# Reading an antibody interface on BppU

A tryptophan marked one side of the site on the target, the BppU N-terminal domain-containing protein. In the starting antibody Fv, the light chain gathered around its ring, while heavy-chain CDR-H3 ran along a neighbouring target strand.

Target sequence: MSNFVFKRGDTFNLNLQLVDMDDALQYPANDVRRAIDLTGYTFTSQVKTLDGTAVATLTCAVLNQSTQKGWLNVKSEASTAAWPLGLCQMDIKAVVSGTTQHTETLTFQVIDGVTA

Starting design: VH: QVQLVESGGGVVRPGRSLRLSCAASGFTFSRFEMNWVRQAPGKGLEWVAYISYSGRLKYYRDSVKGRFTISRDDSKNTLYLQMNSLRTEDTAVYYCARGGQSFGGLLIRNYDGVVWGLGTTVTVSS VL: DIVMTQSPLSLSVTPGEPASISCRSSQSLGYDDDFAFLDWYLQKPGHSPQLLIYLASNRLSGVPDRFSGSGSGTEYTLKISRVEAEDVGVYYCMQDLQIPYTFGQGTKLEIK

Computed backbone of the complex, before any changes:
């Protein structure tokens, strides 16, 4: 049902690495030779409730590809304090060389923290 | 809710076989790489095996290579570990763990998406 | 194989006091900017392991801010600024730079 729990008001911040999953490469998924150079990619991301109500647009920042190849940071610049309680969903849309793809949808449960 | 539930553990004598299952729910199982990790009684954690989202790429720790086979059945949302020629040192709680997500032939490593199962106990004793 | 060495292996802490756990790897785990393939896990008694810190310094959502990670190269540290009763368990560092993935021996944290 949900991939993780998120306390609203906290910083929403994900660090992701895109890697080449071609099995013909014959080395593990975590091998640095699989990392994808993200130069030329455009990324967008949104958070919505499960019924599709908009919650936030996330900022996607490509990290330094010479030192952190394949890495993408996805975060909310705006406060998350007003995010609705309950299940939310997000994905990442990638565009490169005219090709558009989406990641699988991540779901997470938004809760209140104990400390105000 | 993302959930992993292991089963198939038990008490067996050395040389016998067991098959562990890990039932996945709450996510598109076919998009994720998977791992088995074990923990001997009173000991630390030990990675055992890896399988890619496609099932074509598999890796094992040296001590189980040739005896254990990791596999997946995406139509049943289930990860397997076939354990043959069991030894007393294989006695452990076995956990399955979800790894990175496939994206159009690319893997996204999302640490906020890491999920471990509850574990299933394997005891190998004479 | 990359060998992960934790220190100390056991730690008894008065509630409210800080705790510090070190992890050393036999080779570099990545980048110099606190962006390394080093994770910290907590296994509470009777439970499966739970991720606390990933990429050396990034706290997983829902983990209290009294937990912090730092380090680069071959040296990494997990700090708990004020230990609480629910922090009891065994802490493991893990590298996922390369297969075989390897864990430290574990550090048992107890309250005294």
């Amino acid at each position: 049902m949900s991939n993780f729990v998120f306390k609203r008001g906290d910083t929403f911040n994900l660090n992701l690495q895109l890697v080449d999953m071609d099995d013909a490469l014959q080395y593990p998924a975590n091998d640095v030779r699989r990392a994808i150079d993200l130069t030329g990619y455009t990324f967008t991301s949104q958070v919505k409730t499960l019924d599709g109500t908009a919650v936030a647009t996330l900022t996607c920042a490509v990290l330094n590809q010479s030192t952190q190849k394949g890495w993408l940071n996805v975060k909310s610049e705006a406060s998350t304090a007003a995010w609705p309680l309950g299940l939310c969903q997000m994905d990442i849309k990638a565009v490169v060389s005219g090709t558009t793809q989406h990641t699988e949808t991540l779901t997470f449960q938004v809760i209140d923290g104990v400390t105000a | 809710q993302v959930q992993l539930v292991e089963s198939g553990g038990g008490v067996v004598r050395p040389g016998r076989s067991l098959r562990l299952s890990c039932a996945a729910s709450g996510f598109t199982f076919s998009r994720f790489e998977m791992n088995w990790v074990r923990q001997a009684p009173g000991k630390g954690l030990e990675w055992v095996a890896y399988i890619s989202y496609s099932g074509r790429l598999k890796y094992y720790r040296d001590s189980v290579k040739g005896r254990f086979t990791i596999s997946r059945d995406d139509s049943k949302n289930t990860l397997y570990l076939q354990m043959n020629s069991l030894r007393t040192e294989d006695t452990a709680v076995y956990y399955c763990a979800r790894g990175g997500q496939s994206f159009g032939g690319l893997l996204i490593r999302n640490y906020d998406g890491v999920v471990w199962g509850l574990g299933t106990t394997v005891t190998v004793s004479s | 194989d990359i060998v992960m060495t934790q220190s100390p292996l056991s730690l008894s802490v008065t509630p409210g006091e800080p705790a510090s756990i070190s992890c050393r790897s036999s080779q570099s785990l990545g980048y110099d900017d606190d962006f390394a393939f080093l994770d910290w896990y907590l296994q509470k008694p009777g439970h499966s392991p739970q991720l606390l810190i990933y990429l050396a310094s990034n706290r997983l959502s829902g983990v209290p801010d009294r937990f912090s990670g730092s380090g680069s190269g071959t040296e990494y540290t997990l700090k708990i600024s004020r230990v609480e009763a629910e922090d009891v368990g065994v802490y493991y560092c893990m590298q996922d730079l390369q297969i075989p993935y390897t864990f430290g021996q574990g550090t048992k944290l107890e309250i005294k």

All structures and binding effects here were computed, not measured. Numbering runs sequentially along each chain, and residues marked heavy-chain or light-chain belong to the antibody.

## 1. Heavy-chain F103E and light-chain Y54I

Heavy-chain F103, in CDR-H3, lay against target A94, Q101, H102 and T103, while light-chain framework Y54 touched target N15. Replacing them with glutamate and isoleucine was predicted to be deleterious, so the starting design stayed. No reliable pose emerged, and the cost could not be assigned to either mutation.

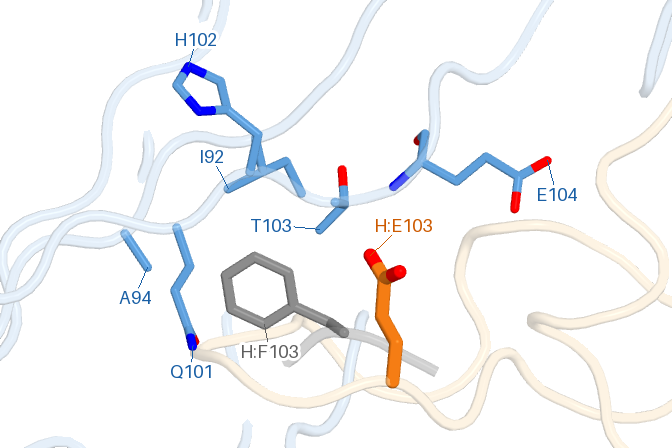
Heavy-chain F103E overlaid on the earlier pose near target A94, Q101 and H102, with the old side chain gray, the new one orange and target residues blue. Only one of the repeated predictions is pictured each time, with dashes for its possible hydrogen bonds; some don't hold up in repeat predictions, and the text doesn't count them.

## 2. Heavy-chain T28Q and light-chain S61L

Heavy-chain T28, in CDR-H1, hydrogen-bonded to target E104, and light-chain S61, in CDR-L2, grazed target V5. The mutant was a better predicted binder and became the best design so far, carrying both mutations forward.

The glutamine only brushed target E104, but the leucine settled against target F12 and L14. Covering these nonpolar side chains plausibly helped, although this mutant alone could not separate the two mutations.

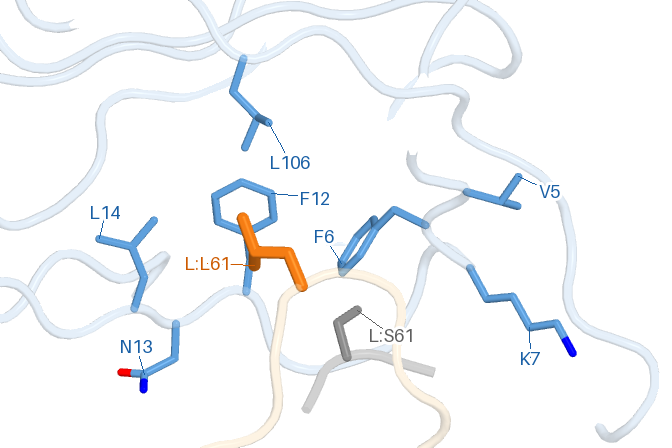
Light-chain S61L beside target V5, F12 and L14.

## 3. Light-chain L61S and L97F

Light-chain L61 covered target F12 and L14, while light-chain L97, in CDR-L3, scarcely reached target N30. Serine and phenylalanine in their places gave a much poorer predicted binder. The serine met target F4 instead, and the phenylalanine came no further into contact with target N30. Lost hydrophobic packing was a likely cause, though not isolated here.

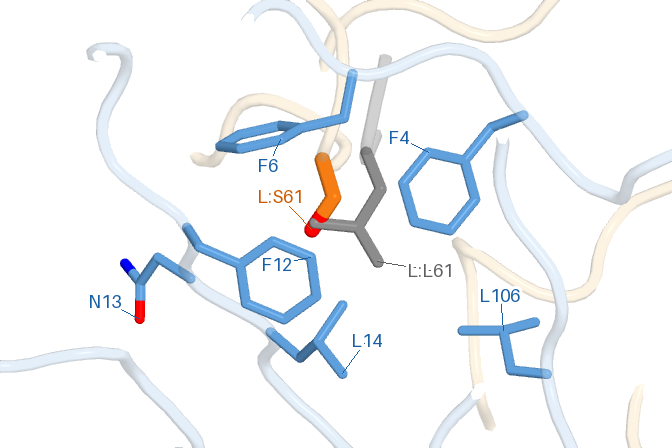
Light-chain L61S beside target F4, F12 and L14.

## 4. Light-chain L61S

Here the leucine resting on target F12 and L14 reverted to serine with no other mutation. The change was predicted to be strongly deleterious, and the complex could not be modelled with confidence. This isolated the leucine's importance: serine was probably too small and polar to cover the patch.

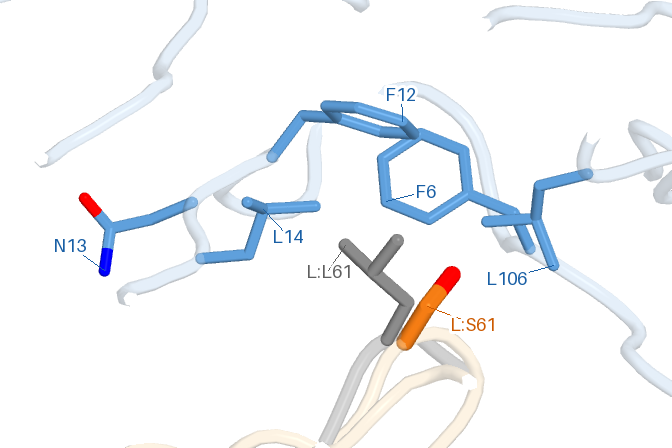
Light-chain L61S overlaid on the earlier pose near target F6, F12 and L14.

## 5. Heavy-chain S54N and light-chain L61S

Heavy-chain S54, in CDR-H2, lightly touched target D23. It became asparagine, while light-chain L61, over target F12 and L14, became serine. Predicted binding was far poorer, with no dependable pose. Losing the leucine could account for this, and the asparagine evidently offered no rescue.

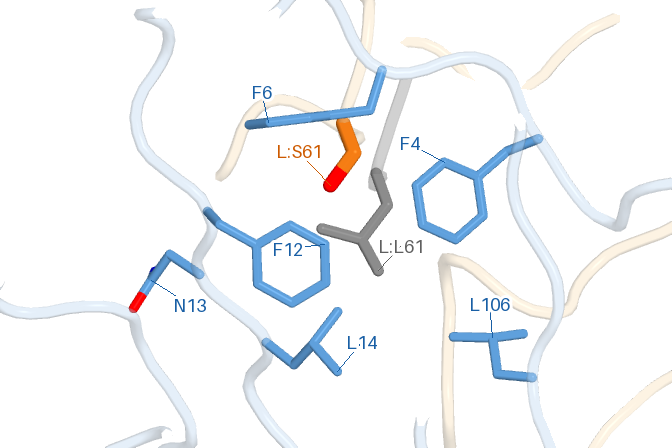
Light-chain L61S with target F4, F12, L14 and L106.

## 6. Heavy-chain Y53I and L57E

In CDR-H2, heavy-chain Y53 leaned on target M21, and heavy-chain L57 skimmed target M21, D23 and R34. Changing them to isoleucine and glutamate was predicted to be neutral, and neither mutation was kept.

The isoleucine still met target M21, and the glutamate formed a salt bridge with target R34. Nearby, heavy-chain R56 lost target D23. Gains and losses may have cancelled, and exposed salt bridges often add little because water already solvates both charges.

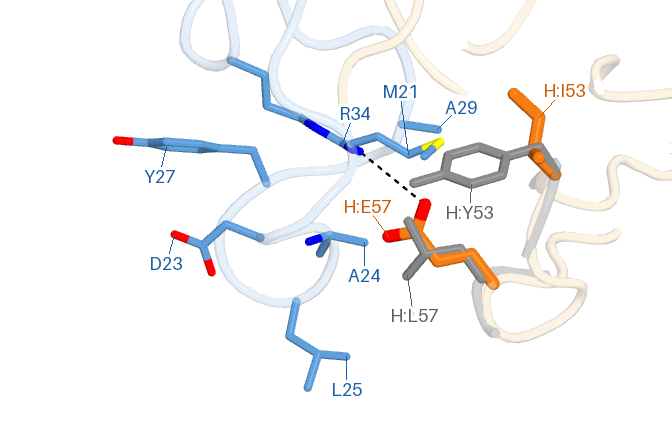
Heavy-chain Y53I and L57E near target M21, D23 and R34.

## 7. Heavy-chain R31N

Heavy-chain R31, in CDR-H1, donated a hydrogen bond to the backbone of target H102. With asparagine there, predicted binding was about the same, and arginine was retained. The shorter side chain only grazed target E104, suggesting that the hydrogen bond was dispensable.

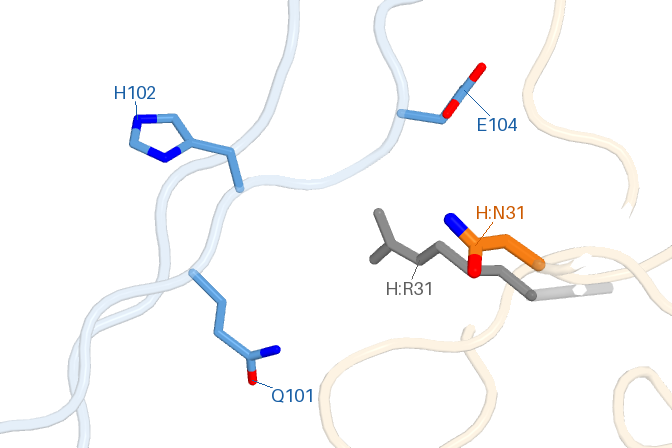
Heavy-chain R31N near target Q101, H102 and E104.

## 8. Light-chain Y54W

In the best design so far, light-chain Y54 hydrogen-bonded to the backbone of target N15. Tryptophan was predicted to be neutral and was not adopted. It packed against target L16, while heavy-chain R109 lost its backbone bond to target Q17. Added nonpolar contact perhaps balanced the lost hydrogen bonding.

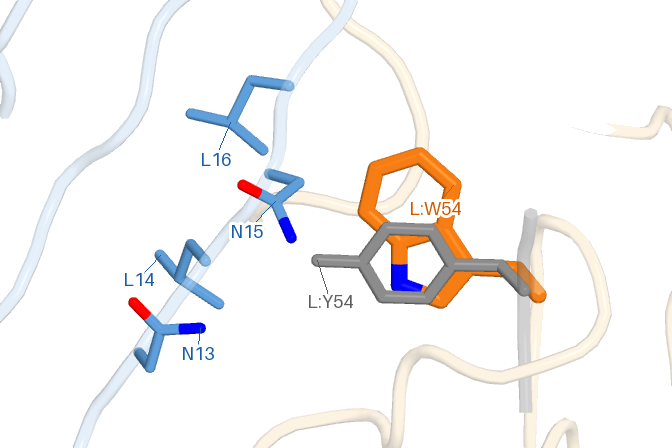
Light-chain Y54W beside target N15 and L16.

## 9. Heavy-chain L106F

Heavy-chain L106, in CDR-H3, nestled against target V19, D20 and I36. Phenylalanine made a poorer predicted binder. Its ring kept target I36 and reached target Y41, but left target V19 and D20. The rigid ring probably fitted less well beside the strand than leucine did.

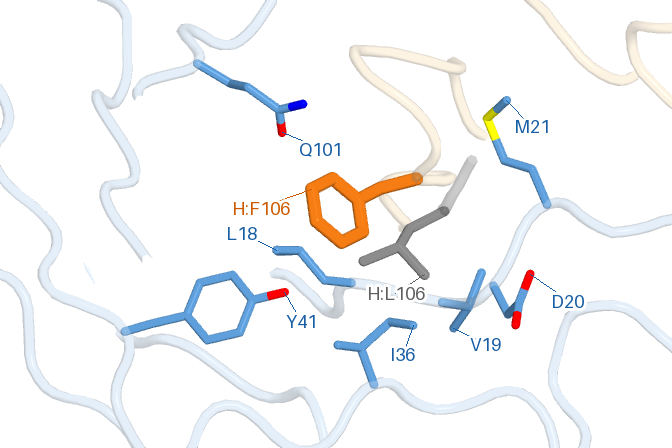
Heavy-chain L106F among target V19, D20, I36 and Y41.

## 10. Heavy-chain F27N

Heavy-chain F27, in CDR-H1, made only glancing contact with target E104. Mutation to asparagine was predicted to be deleterious. The new residue had no consistent target contact, so the interface offered little explanation. A phenylalanine here often supports CDR-H1 from within, and that support may have been lost.

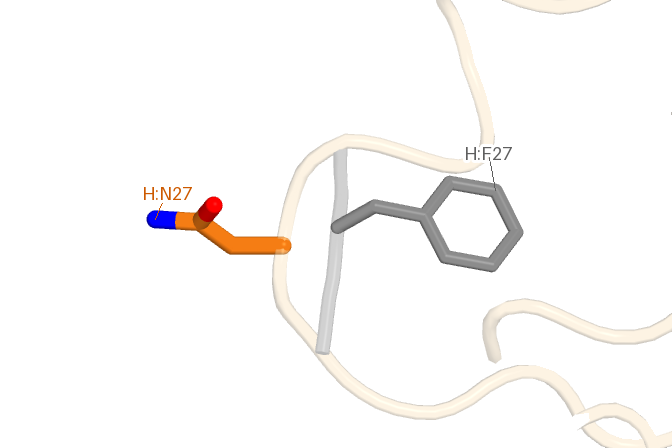
Heavy-chain F27N, with the earlier binder overlaid on the new pose and no target residue near enough to draw.

## 11. Heavy-chain F103V

The ring of heavy-chain F103 rested on target A94 and Q101 in the best design so far. The valine mutant was a poorer predicted binder. Valine touched only target Q101, and neighbouring heavy-chain G104 lost its backbone hydrogen bond to that residue. Nonpolar character apparently was not enough without the ring's reach.

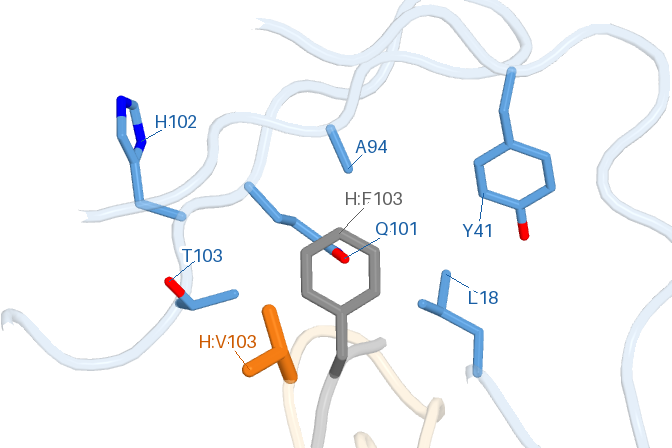
Heavy-chain F103V near target L18, A94 and Q101.

## 12. Heavy-chain I108H

Heavy-chain I108, in CDR-H3, sat against target L16 and L18. Histidine in its place was predicted to be deleterious. It made only faint contact with target L16 and Q17, and light-chain F37 lost its packing against target W71. A flat, polar ring likely matched the target leucines poorly.

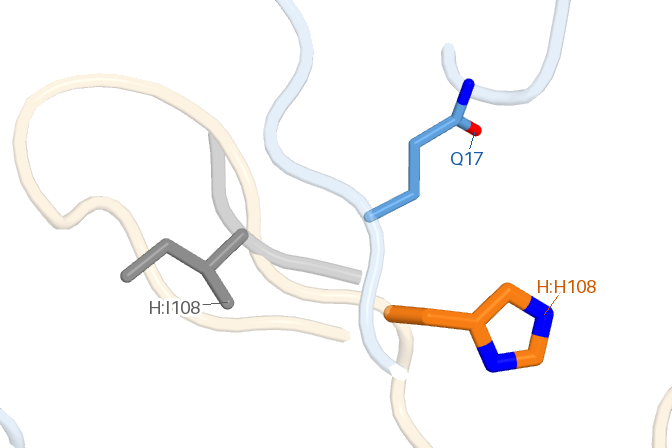
Heavy-chain I108H near target Q17, with the earlier binder overlaid on the new pose.

## 13. Light-chain A36P

Light-chain A36, in CDR-L1, had no persistent contact with the target. Proline was predicted to be neutral, so alanine stayed. The proline also made no lasting contact, and the loop seemed to tolerate it despite shifted packing around target Q68 and W71.

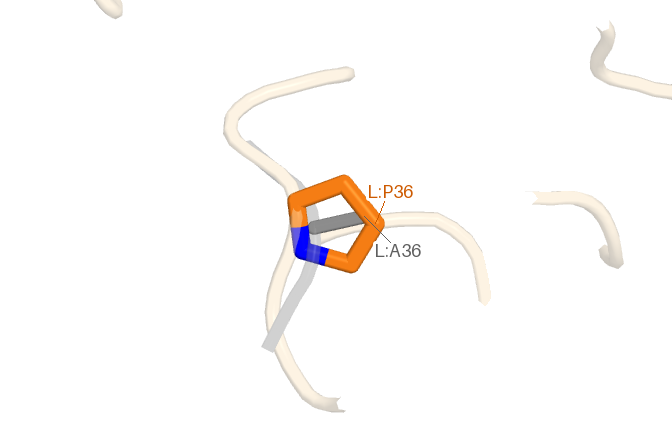
Light-chain A36P, with no target residue near enough to draw.

## 14. Light-chain L61W and Y101F

Light-chain L61 lay over target F12 and L14, and light-chain Y101, in CDR-L3, brushed target N30. Together, tryptophan and phenylalanine yielded a poorer predicted binder. The tryptophan kept the leucine's partners and added target L106 and F108, while the phenylalanine had no stable contact. Either the extra bulk or the missing hydroxyl could have been responsible.

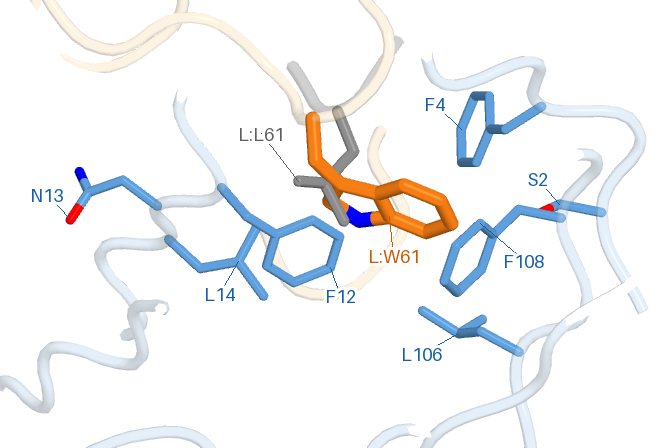
Light-chain L61W among target F12, L14, L106 and F108.

## 15. Light-chain L61F

The same leucine on target F12 and L14 became phenylalanine, this time as a single mutation. The effect was predicted to be deleterious. The ring met target F4, F6, F12 and F108 but gave up target L14. Leucine's shape apparently mattered more than touching a wider aromatic surface.

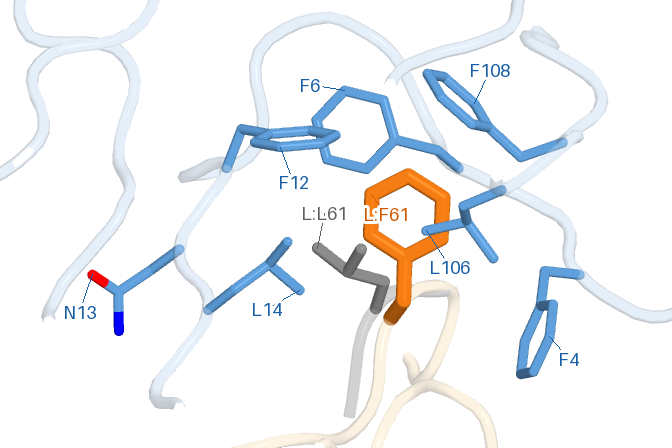
Light-chain L61F among target F4, F6, F12, L14 and F108.

## 16. Heavy-chain F103D

Aspartate replaced the heavy-chain ring that contacted target A94 and Q101. The mutant was a far poorer predicted binder and gave no trustworthy pose. A short, charged side chain would be expected both to forfeit the ring's packing and to resist burial.

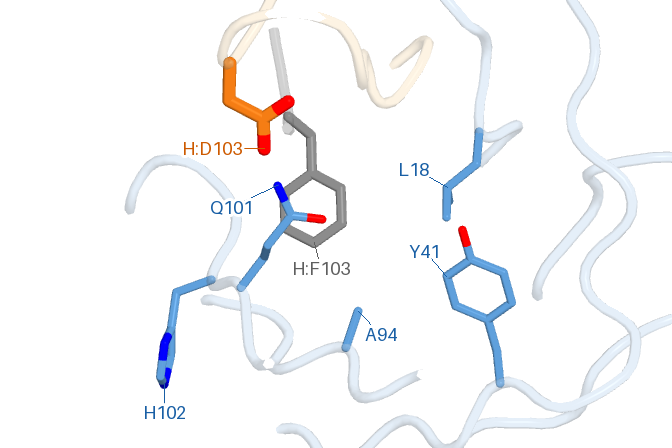
Heavy-chain F103D near target L18, Y41, A94 and Q101.

## 17. Heavy-chain I108L

Heavy-chain I108, against target L16 and L18, was exchanged for its isomer leucine. This was predicted to be strongly beneficial, and the mutation was kept.

Leucine touched the same target residues, while heavy-chain L106 shifted from target V19 to L18. These contacts did not by themselves explain so large a gain. Moving the side-chain branch away from the backbone may have let CDR-H3 sit more comfortably along the strand.

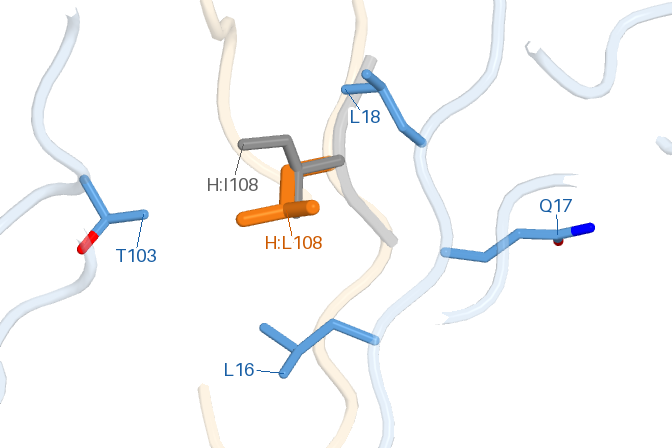
Heavy-chain I108L beside target L16, Q17 and L18.

## What this target wants from a binder

The best design overall was mutant 17, a far better predicted binder than the start, with a confidently modelled interface. It carried heavy-chain T28Q and I108L and light-chain S61L, although the heavy-chain T28Q mutation was never examined as a single step.

Final design: VH: QVQLVESGGGVVRPGRSLRLSCAASGFQFSRFEMNWVRQAPGKGLEWVAYISYSGRLKYYRDSVKGRFTISRDDSKNTLYLQMNSLRTEDTAVYYCARGGQSFGGLLLRNYDGVVWGLGTTVTVSS VL: DIVMTQSPLSLSVTPGEPASISCRSSQSLGYDDDFAFLDWYLQKPGHSPQLLIYLASNRLLGVPDRFSGSGSGTEYTLKISRVEAEDVGVYYCMQDLQIPYTFGQGTKLEIK

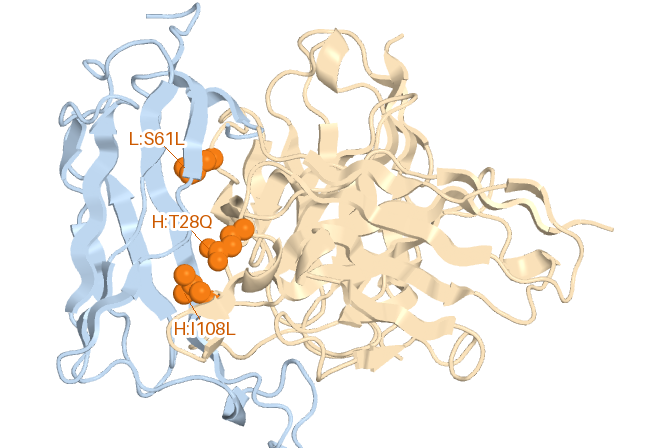
The final complex, with the target pale blue, the binder pale orange and side chains that differ from the start as orange spheres.

The predictions favored closely fitted nonpolar side chains: leucine at light-chain 61 over target F4, F12 and L14, leucine at heavy-chain 108 against target L16 and L18, leucine at heavy-chain 106 beside target I36, and phenylalanine at heavy-chain 103 reaching target A94. Around these, heavy-chain L107 and R109 paired with the backbone of target V19 and Q17, and light-chain F35, F37 and L55 surrounded target W71, though none of those positions was varied.

Trading polar contacts near the edge brought no net predicted gain. The predictions disfavored serine or aromatic bulk at light-chain 61, smaller or acidic residues at heavy-chain 103, phenylalanine at heavy-chain 106, histidine at heavy-chain 108 and asparagine at heavy-chain 27. On this target's hydrophobic patches, they favored matching shape over adding size.